A binder to this site on a glutaredoxin domain-containing protein from Spirochaetota has to reconcile two kinds of chemistry. Hydrophobic side chains, which favor burial, lie among lysines and acidic residues, which are costly to remove from water unless they find polar partners. The binder considered here is an antibody Fv. All structures and changes in binding described below come from computation, and none has been measured.

The target sequence is: MNLENLSIKEKEGLRKDHEIMVYALSTCIFCKKALAFLDANHFTYKYLFIDLIPFESKNAIKKELSERFKENVIFPFMVIDARKHLIGFIESEWKMALGA

The starting Fv is: VH: EVQLVESGGGLVQPGGSLRLSCAASGFTSDYSIDNWVRQAPGKGLEWVGEIWFKADGYTTHYAESVKGRFTISRDDSKNSLYLQMNSLKTEDTAVYYCARESFTLDDGSYVPLPFSPWGQGTTVTVSS VL: DIVMTQTPLSLSVTPGQPASISCKSSQSDPNPPYDIVVNWVLQKPGQSPQRLIYEASKRDSGVPDRFSGSGSGTDFTLKISRVEAEDVGVYYCMQTVVGWTFGQGTKLEIK

Predicted complex (target, then binder):
């Protein structure tokens, strides 16, 4: 997967204790709520709107996430420290996973 | 065909307490966010708070003006939403509405359904 | 805190003429290219509120197509292409991402 051609966004916060990557859709209200949660808790994170990148790259990312985590891809899809994942925004689960 | 019906309004003195109920009938969604909204006499709409669905663990959020005094809870077995109001003030006088946002899974994300019912309202008057 | 500001606060319209209501957010979404999520709600005289538009431009079920929403960034608009007598009431815009925040309302009257 070639991430160099993708518009990965970064948001700097005071909390850098986790490496956070969020795969999102630009039209997804739960994705917006999830990023608002991360902002309110001052996390540093990266995010990518996969509906705004080329279709082949979108499919490649979804396939990699599904195979790597053995999971149906539901957005927002959060990867923590390159090895844990959460699907969808469940605020209580995100709090527990991130120590918020 | 979802209906929401509020009840429990009334007259109460400052410092008192009151519990409002909102009964839902018809369709229930596993992914709904329920809201309380109030409207003081002759004024606009003011959000009071929300409670999220069971899979989230019923997370609540409140407007700053009511935080620490009001508590939202939900009993899915009774299709009911509640607002416990403590330490009431005269500025809490309003018609209180419940409103429901329901979501469904579409192409890997939850999207809002094209209907969002509101109840008819119940009146709370805080006066000495 | 996000503030939603409506203009005008009062509108008097001849039946059959168009109407337009503006809603401006004090903040844009902090994660471009997201927009804040704006809904429009109507409260007719003596009635409870009802949602008309969700996600800026999508009509709720049963809402006539003379109602249309648009906008992005911090600026959102509700348009009524031909005002009818049953359209009287107070129109509120609102954001829905972090709780709900309502605008002040716009009272629509028939002249």
């Amino acid at each position: 997967m070639n991430l160099e051609n993708l518009s990965i966004k970064e948001k700097e916060g005071l909390r850098k204790d986790h490496e956070i990557m969020v795969y999102a859709l630009s039209t997804c209200i739960f994705c917006k709520k999830a990023l608002a949660f991360l902002d309110a808790n001052h996390f540093t994170y990266k995010y990518l709107f996969i509906d705004l990148i080329p279709f082949e790259s979108k499919n490649a990312i979804k396939k990699e996430l599904s195979e790597r985590f053995k999971e149906n891809v539901i957005f927002p899809f959060m990867v923590i420290d390159a090895r844990k994942h959460l699907i969808g925004f469940i605020e209580s689960e995100w709090k527990m996973a991130l120590g918020a | 065909e979802v209906q929401l019906v509020e009840s429990g309004g009334g007259l109460v003195q400052p410092g008192g307490s009151l519990r409002l109920s909102c009964a839902a009938s018809g369709f229930t969604s596993d992914y709904s966010i329920d809201n309380w909204v109030r409207q003081a006499p002759g004024k606009g709409l003011e959000w009071v708070g929300e409670i999220w669905f069971k899979a989230d663990g019923y997370t609540t959020h409140y407007a700053e003006s009511v935080k620490g005094r009001f508590t939202i809870s939900r009993d899915d077995s009774k299709n009911s939403l509640y607002l416990q109001m403590n330490s009431l003030k005269t500025e809490d006088t309003a018609v209180y509405y419940c409103a429901r946002e329901s979501f469904t899974l579409d192409d890997g994300s939850y999207v809002p359904l094209p209907f969002s019912p509101w109840g008819q309202g119940t009146t709370v008057t805080v006066s000495s | 805190d996000i503030v939603m500001t409506q203009t005008p606060l009062s509108l008097s319209v001849t039946p059959g003429q168009p109407a337009s209501i503006s809603c401006k957010s004090s903040q844009s979404d902090p994660n471009p290219p997201y927009d804040i999520v704006v809904n429009w709600v109507l409260q007719k005289p003596g009635q409870s509120p009802q949602r008309l538009i969700y996600e800026a431009s999508k009509r709720d079920s049963g809402v006539p197509d003379r109602f249309s929403g648009s906008g992005s960034g911090t600026d959102f608009t509700l348009k009524i292409s031909r005002v009818e007598a049953e359209d009287v009431g107070v129109y509120y815009c609102m954001q829905t991402v972090v709780g709900w925040t309502f605008g002040q309302g716009t009272k629509l009257e028939i002249k």

Antibody residues carry the prefix HC or LC for the heavy or light chain and are numbered sequentially along each chain; residues without a prefix belong to the target. In the starting model, HC Trp52, HC Phe53, HC Phe103 and HC Tyr110 gather around Phe30, while the light chain meets Lys32 and Lys33 of the same helical stretch and reaches toward the strand bearing Tyr47 and Phe49. Each variant is made from, and compared with, the best design so far, called the current lead.

LC Val97Tyr, in CDR-L3, is expected to reduce affinity greatly. The valine lies against Lys32 and Lys33, and its backbone forms a hydrogen bond with Lys33. Tyrosine gives up these interactions and touches Ala36 instead. Elsewhere, HC Phe103 and LC Val37 lose contact with Ile29, and HC Ser109 with Cys28, which suggests that the ring is too large for this space and disturbs the fit of both chains.

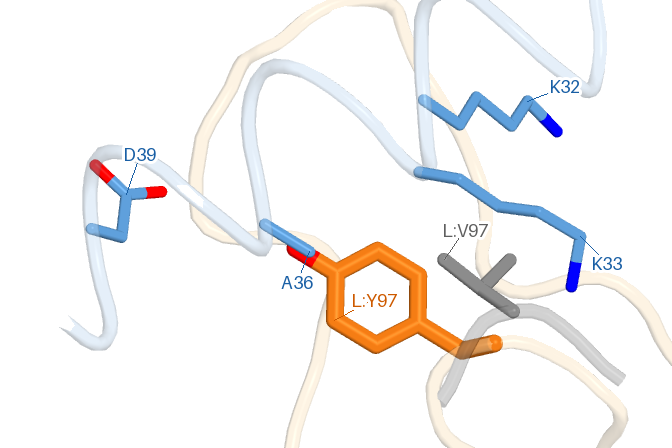
LC Val97Tyr, with the old side chain in gray, the new one in orange, and target residues Lys32, Lys33, Ala36 and Asp39 in blue. The close-ups each come from a single predicted structure, whose polar contacts are dashed; some don't hold up in repeat predictions, and the text doesn't count them.

The variant HC Gly108Ala/HC Tyr110Pro/LC Asp35Tyr is a much poorer predicted binder. HC Ala108 touches Ile74 but lacks the main-chain hydrogen bond that glycine makes with Phe75, and HC Pro110 stays against Phe30. LC Tyr35 exchanges a backbone hydrogen bond to Lys32 for contact with Phe49. The Fv also shifts on the target, and HC Asp56 and LC Asn31 lose contacts. The missing backbone bonds may matter, but no single edit can be blamed.

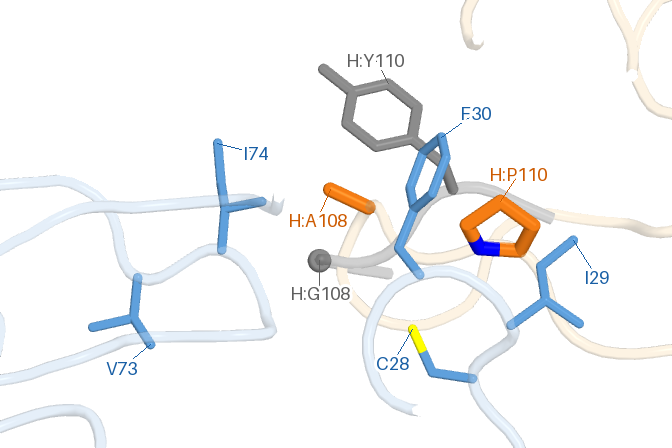
HC Gly108Ala/HC Tyr110Pro, shown with target residues Cys28, Ile29, Phe30, Val73 and Ile74.

HC Trp52Phe, in CDR-H2, is predicted to be neutral. Tryptophan spans Phe30, Lys33 and Phe89; phenylalanine keeps Phe30 and Lys33 but no longer reaches Phe89, and HC Ser109 parts from Cys28. A smaller aromatic ring apparently does the essential work. The starting design remains the current lead.

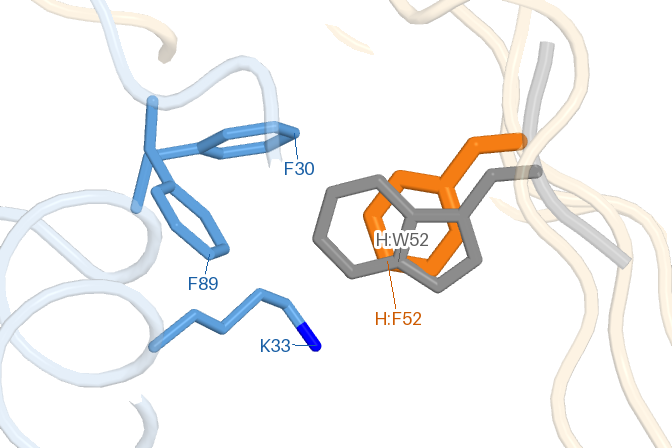
HC Trp52Phe beside target residues Phe30, Lys33 and Phe89.

With LC Asp35Thr, in CDR-L1, predicted affinity is higher. Threonine retains the backbone hydrogen bond to Lys32 and adds one from its hydroxyl. The surrounding loop also readjusts: LC Asp29 forms a salt bridge with Lys11, at the price of approaching the like-charged Asp39, and LC Pro33 meets Leu35, while LC Asn31 loses interactions with Leu35, Tyr45 and Tyr47. The gain may reflect the new bond, the readjustment or both. This variant becomes the current lead.

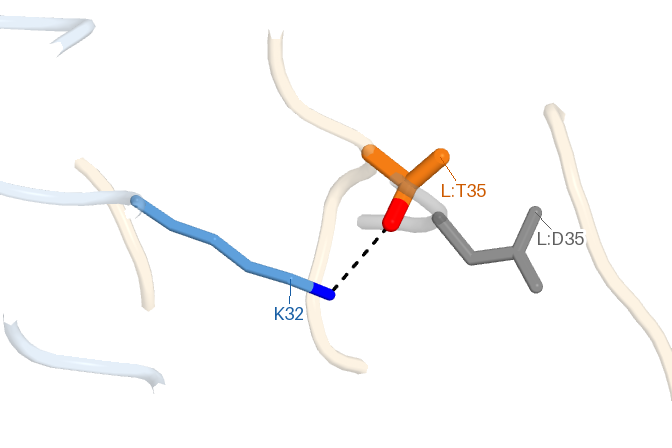
LC Asp35Thr and target residue Lys32.

LC Asp29Ile is predicted to diminish binding severely. The edit removes the carboxylate that pairs with Lys11, along with its unfavorable proximity to Asp39. Losing the salt bridge is a plausible cause, but the variant cannot be placed reliably on the target, so the contacts of the isoleucine are unknown.

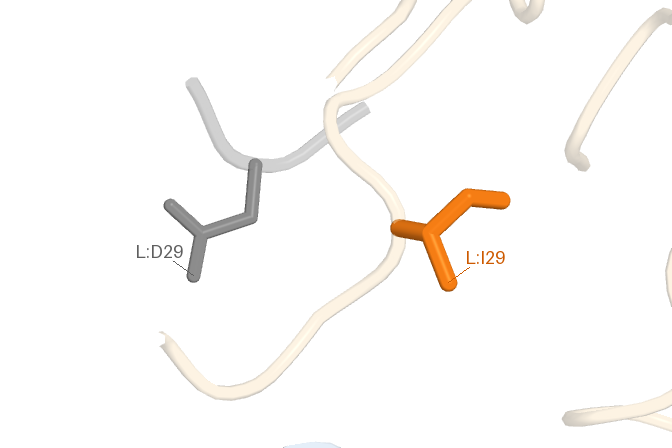
LC Asp29Ile, with the previous binder superimposed on the new pose and no target residue near enough to draw.

Predicted affinity is far lower for LC Pro33His. Proline rests against Leu35, Asp39 and Tyr47, whereas histidine lies against Lys9 and Phe49. LC Asn31 gains contact with Tyr47 and LC Tyr34 trades Ala36 for Phe49, but the salt bridge from LC Asp29 to Lys11 disappears. The rigid proline probably holds CDR-L1 in a shape that suits this surface, and it is retained.

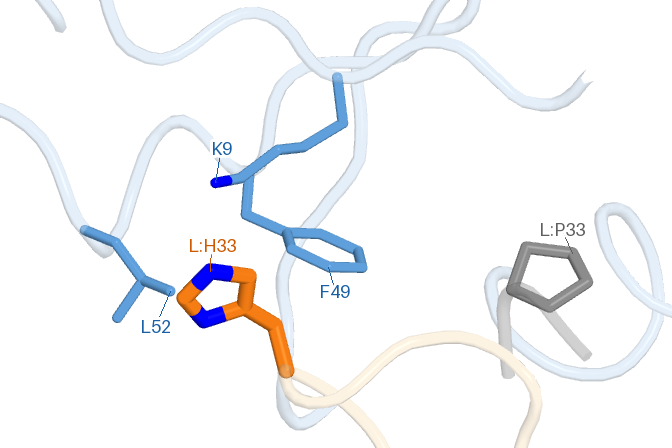
LC Pro33His with target residues Lys9, Phe49 and Leu52, the previous binder superimposed on the new pose.

HC Asp56Asn, in CDR-H2, is expected to enhance affinity. Aspartate forms a hydrogen bond with the backbone of Glu91, and asparagine bonds to the backbone of Phe89 instead. The amide is similar in size but uncharged, and it can donate as well as accept hydrogen bonds. Removing a negative charge near the acidic Glu91 may explain the benefit. The edit joins LC Asp35Thr in the current lead.

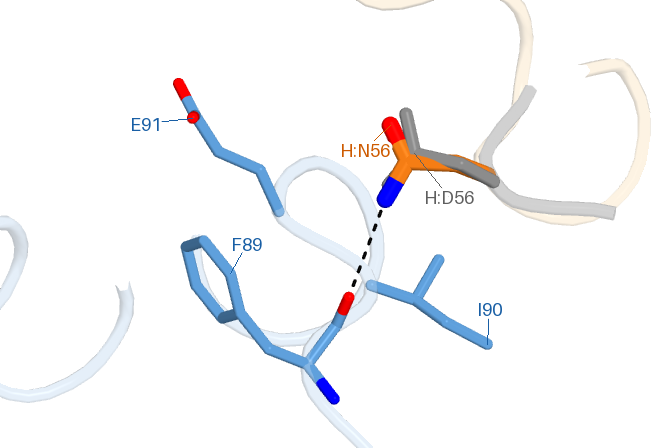
HC Asp56Asn alongside target residues Phe89, Ile90 and Glu91.

HC Phe115Tyr leaves predicted affinity essentially unchanged. Neither residue at this CDR-H3 position makes persistent contact with the target, so the added hydroxyl has no evident partner there. The edit is not carried forward.

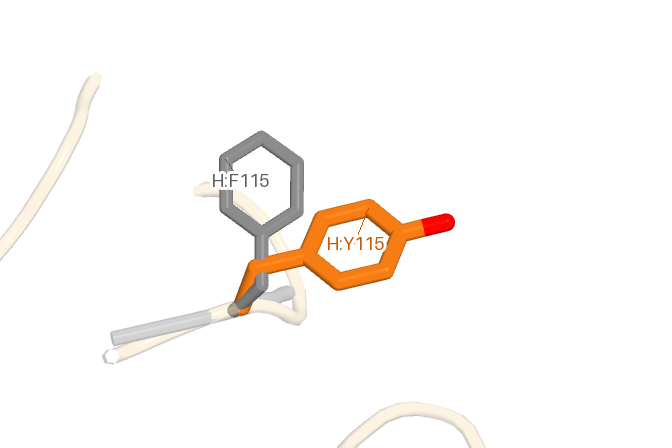
HC Phe115Tyr, with no target residue close enough to be shown.

The reversion LC Thr35Asp is predicted to be deleterious. The backbone hydrogen bond to Lys32 survives, but the side-chain bond is lost. Although aspartate might seem the natural partner for a lysine, no salt bridge appears in the model, which suggests that geometry counts for more than charge at this position. The current lead keeps threonine.

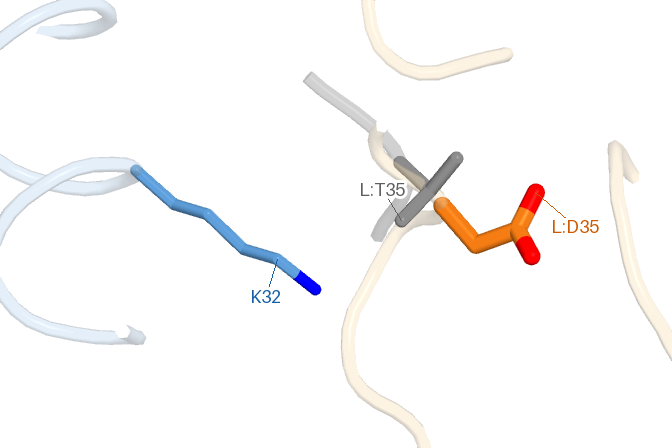
LC Thr35Asp next to target residue Lys32.

The combination HC Asn56Leu/LC Thr35Asp/LC Thr96Ile is predicted to boost binding. HC Leu56 replaces the hydrogen bond to Phe89 with nonpolar contact on Phe30, and LC Ile96 reaches Ile29 while preserving its backbone bond to Lys33. LC Asp35 again lacks the side-chain bond to Lys32, and HC Leu105 leaves Ile74. Because the reversion alone is unfavorable, the gain probably comes from one or both hydrophobic edits, whose effects cannot be separated. All three edits pass into the current lead.

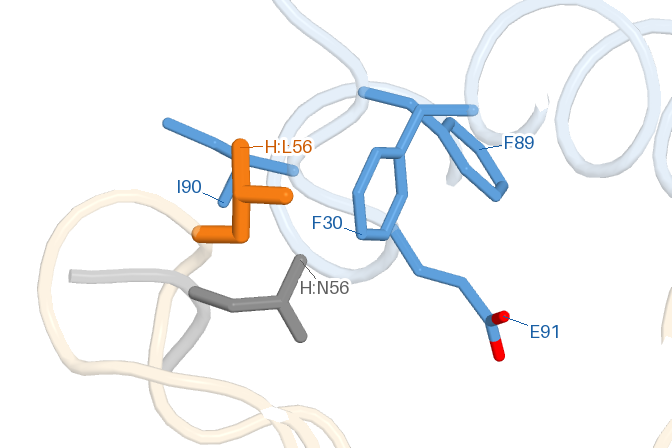
HC Asn56Leu with target residues Phe30, Phe89, Ile90 and Glu91.

For HC Trp52Met/HC Phe103Tyr/HC Pro114Ser, predicted affinity is much lower. HC Met52 keeps Lys33 but loses Phe30 and Phe89. HC Tyr103 covers Ile29 and Phe30 as phenylalanine does, HC position 114 has no stable target contact before or after, and LC Tyr34 gains contact with Leu25. The lost aromatic packing is the most visible cost, although any of the edits could contribute.

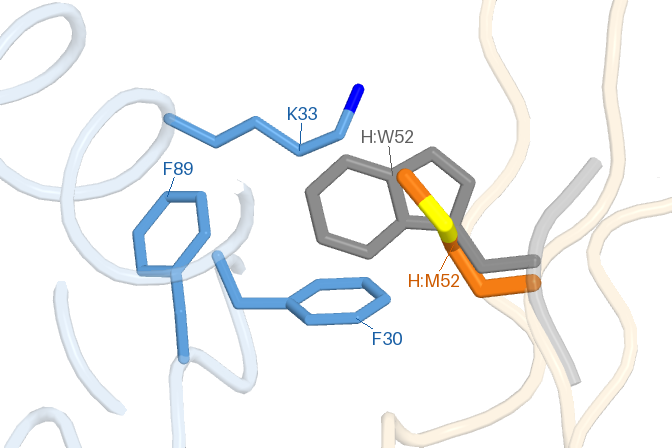
The HC Trp52Met edit of the triple variant, with target residues Phe30, Lys33 and Phe89.

On its own, HC Trp52Met gives a poorer predicted binder. Methionine again touches only Lys33, suggesting that a flexible chain cannot replace a flat ring against Phe30 and Phe89. The loss is smaller than in the triple variant, so the other edits there probably add a penalty that their contacts do not explain. Neither variant is kept.

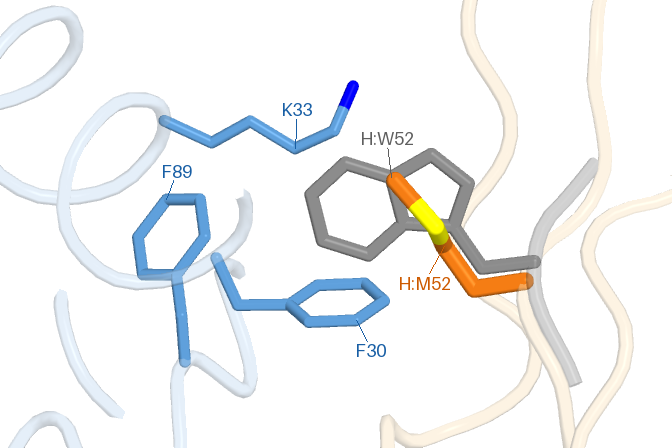
HC Trp52Met as a single edit, with target residues Phe30, Lys33 and Phe89.

LC Ile96Val is expected to have little effect on affinity. The shorter side chain no longer reaches Ile29, but the backbone hydrogen bond to Lys33 persists. Contact with Ile29 from this position thus seems dispensable, which hints, without proving, that HC Leu56 matters more to the earlier gain. Isoleucine stays in the current lead.

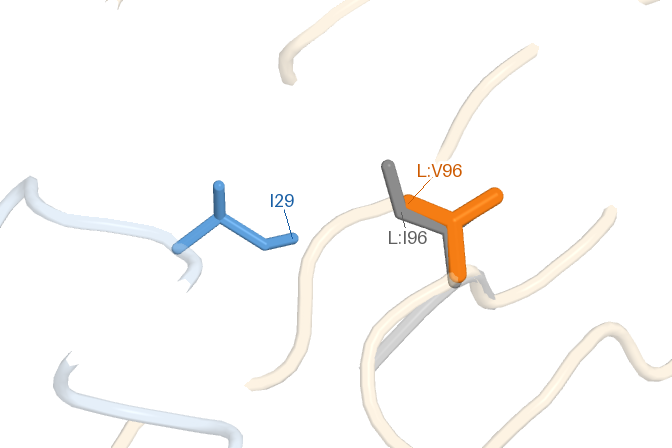
LC Ile96Val and target residue Ile29.

In CDR-L2, LC Glu55Asp is predicted to be neutral. Glutamate only grazes Thr27, and aspartate, with the same charge on a shorter chain, makes no lasting contact. So marginal an interaction appears to contribute little, and the edit is not adopted.

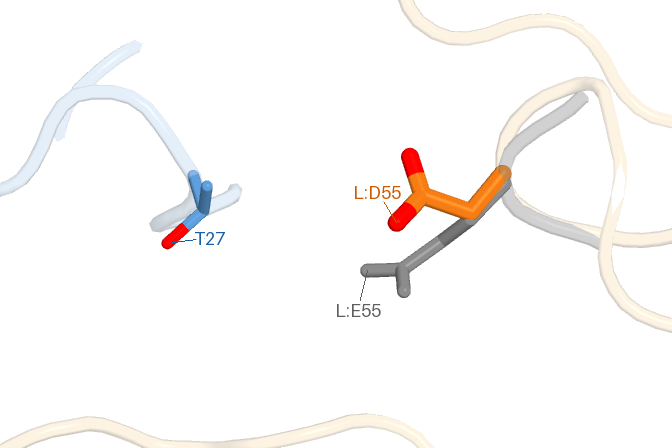
LC Glu55Asp, shown with target residue Thr27.

LC Asn31Ser yields a predicted binder comparable to the current lead. Although LC Asn31 bonds to Tyr45 and Tyr47 in the starting design, it now merely brushes Lys11, as does serine. The role of a position can evidently change as other edits accumulate. Asparagine is retained.

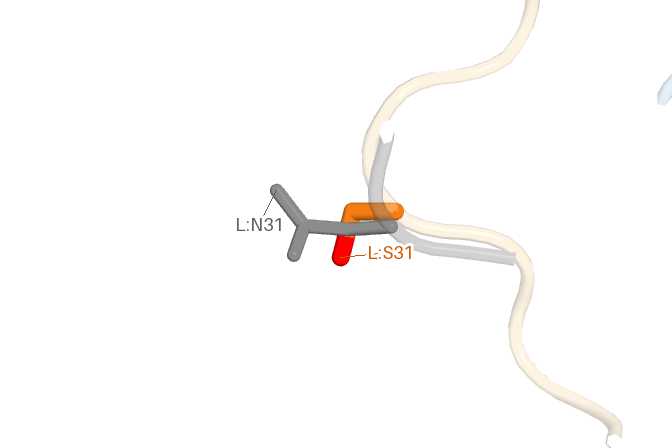
LC Asn31Ser, with no target residue within drawing distance.

HC Trp52Leu is expected to reduce affinity sharply. Leucine maintains none of the contacts with Phe30, Lys33 and Phe89, and a new backbone hydrogen bond from LC Pro30 to Lys11 does not compensate. Taken with the phenylalanine and methionine variants, this suggests that the position needs the shape and reach of an aromatic ring, beyond simple hydrophobicity.

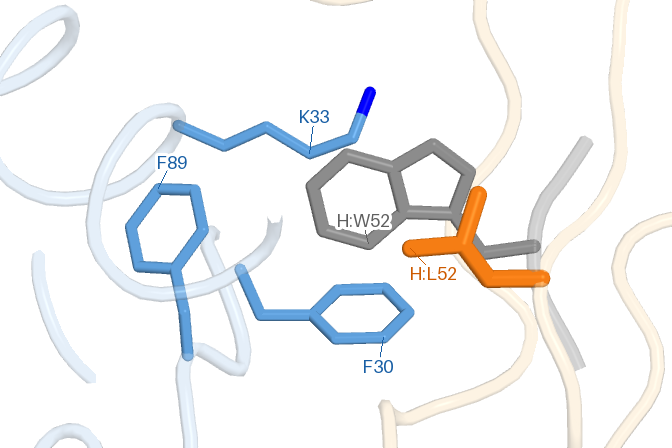
HC Trp52Leu with target residues Phe30, Lys33 and Phe89.

With HC Glu50Gln, predicted affinity is about the same. Both side chains make only glancing contact with Lys33, so the negative charge seems to add little at this distance. The current lead is unchanged.

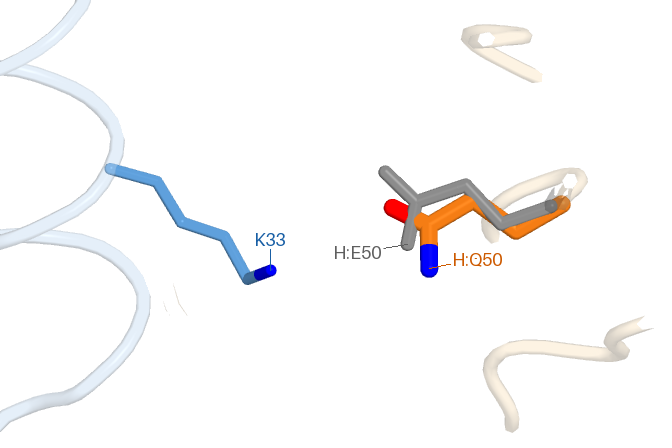
HC Glu50Gln and target residue Lys33.

HC Gly108Asp, in CDR-H3, is predicted neither to boost nor to diminish binding appreciably. Aspartate preserves the main-chain hydrogen bond with Phe75, lies against Lys62 and Phe75, and forms a salt bridge with Lys62, while HC Leu105 regains Ile74. These added contacts do not explain the flat outcome. Possibly the cost of desolvating the carboxylate offsets them, particularly as HC Asp107 already pairs with Lys62 in the current lead. The edit is not kept.

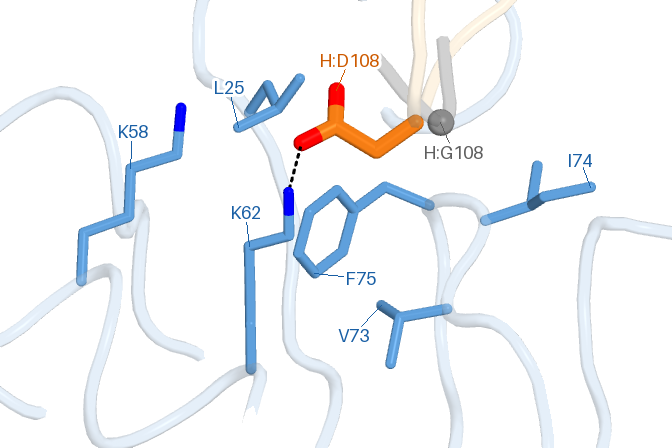
HC Gly108Asp among target residues Leu25, Lys58, Lys62, Val73, Ile74 and Phe75.

The best design overall is the one produced by HC Asn56Leu/LC Thr35Asp/LC Thr96Ile, with the sequence: VH: EVQLVESGGGLVQPGGSLRLSCAASGFTSDYSIDNWVRQAPGKGLEWVGEIWFKALGYTTHYAESVKGRFTISRDDSKNSLYLQMNSLKTEDTAVYYCARESFTLDDGSYVPLPFSPWGQGTTVTVSS VL: DIVMTQTPLSLSVTPGQPASISCKSSQSDPNPPYDIVVNWVLQKPGQSPQRLIYEASKRDSGVPDRFSGSGSGTDFTLKISRVEAEDVGVYYCMQIVVGWTFGQGTKLEIK

Since LC position 35 has returned to aspartate, this design differs from the start only by HC Asp56Leu/LC Thr96Ile. Its predicted affinity is far higher than that of the starting Fv, and its interface is modelled with confidence.

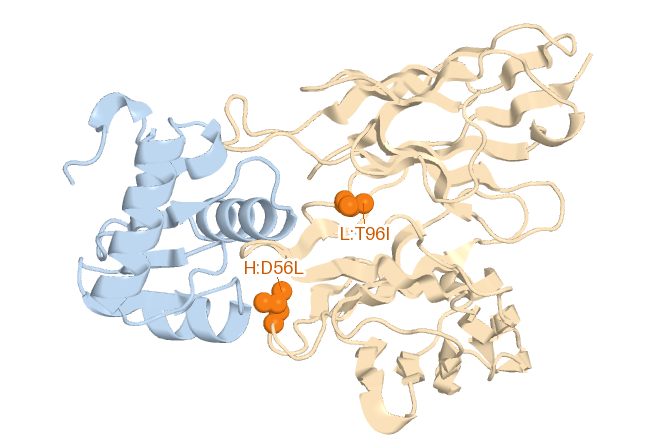
The whole final complex, with the target in pale blue, the Fv in pale orange and the side chains that differ from the start as orange spheres.

The predictions favor a binder that encloses Phe30 and Ile29 in aromatic and aliphatic side chains. HC Ile33, HC Trp52, HC Phe53, HC Leu56, HC Phe103 and HC Tyr110 surround Phe30, while HC Phe103, LC Val37 and LC Ile96 cover Ile29. HC position 52 calls for an aromatic ring, either tryptophan or phenylalanine. HC position 56 fares better uncharged, with leucine favored in combination with isoleucine or valine at LC position 96.

Around this core, the favored designs keep backbone hydrogen bonds from LC position 35 to Lys32, from LC positions 96 and 97 to Lys33, and from HC position 108 to Phe75. They also keep a compact LC Val97, a rigid LC Pro33 and an acidic LC Asp29 facing Lys11. Threonine is preferred to aspartate at LC position 35 in both direct comparisons, although it is untested in the final design. The predictions argue against methionine or leucine at HC position 52, a bulky ring at LC position 97, and edits that disrupt the pairing of CDR-L1 with Lys11. Conservative edits at the margins and an extra salt bridge to Lys62 bring no predicted gain.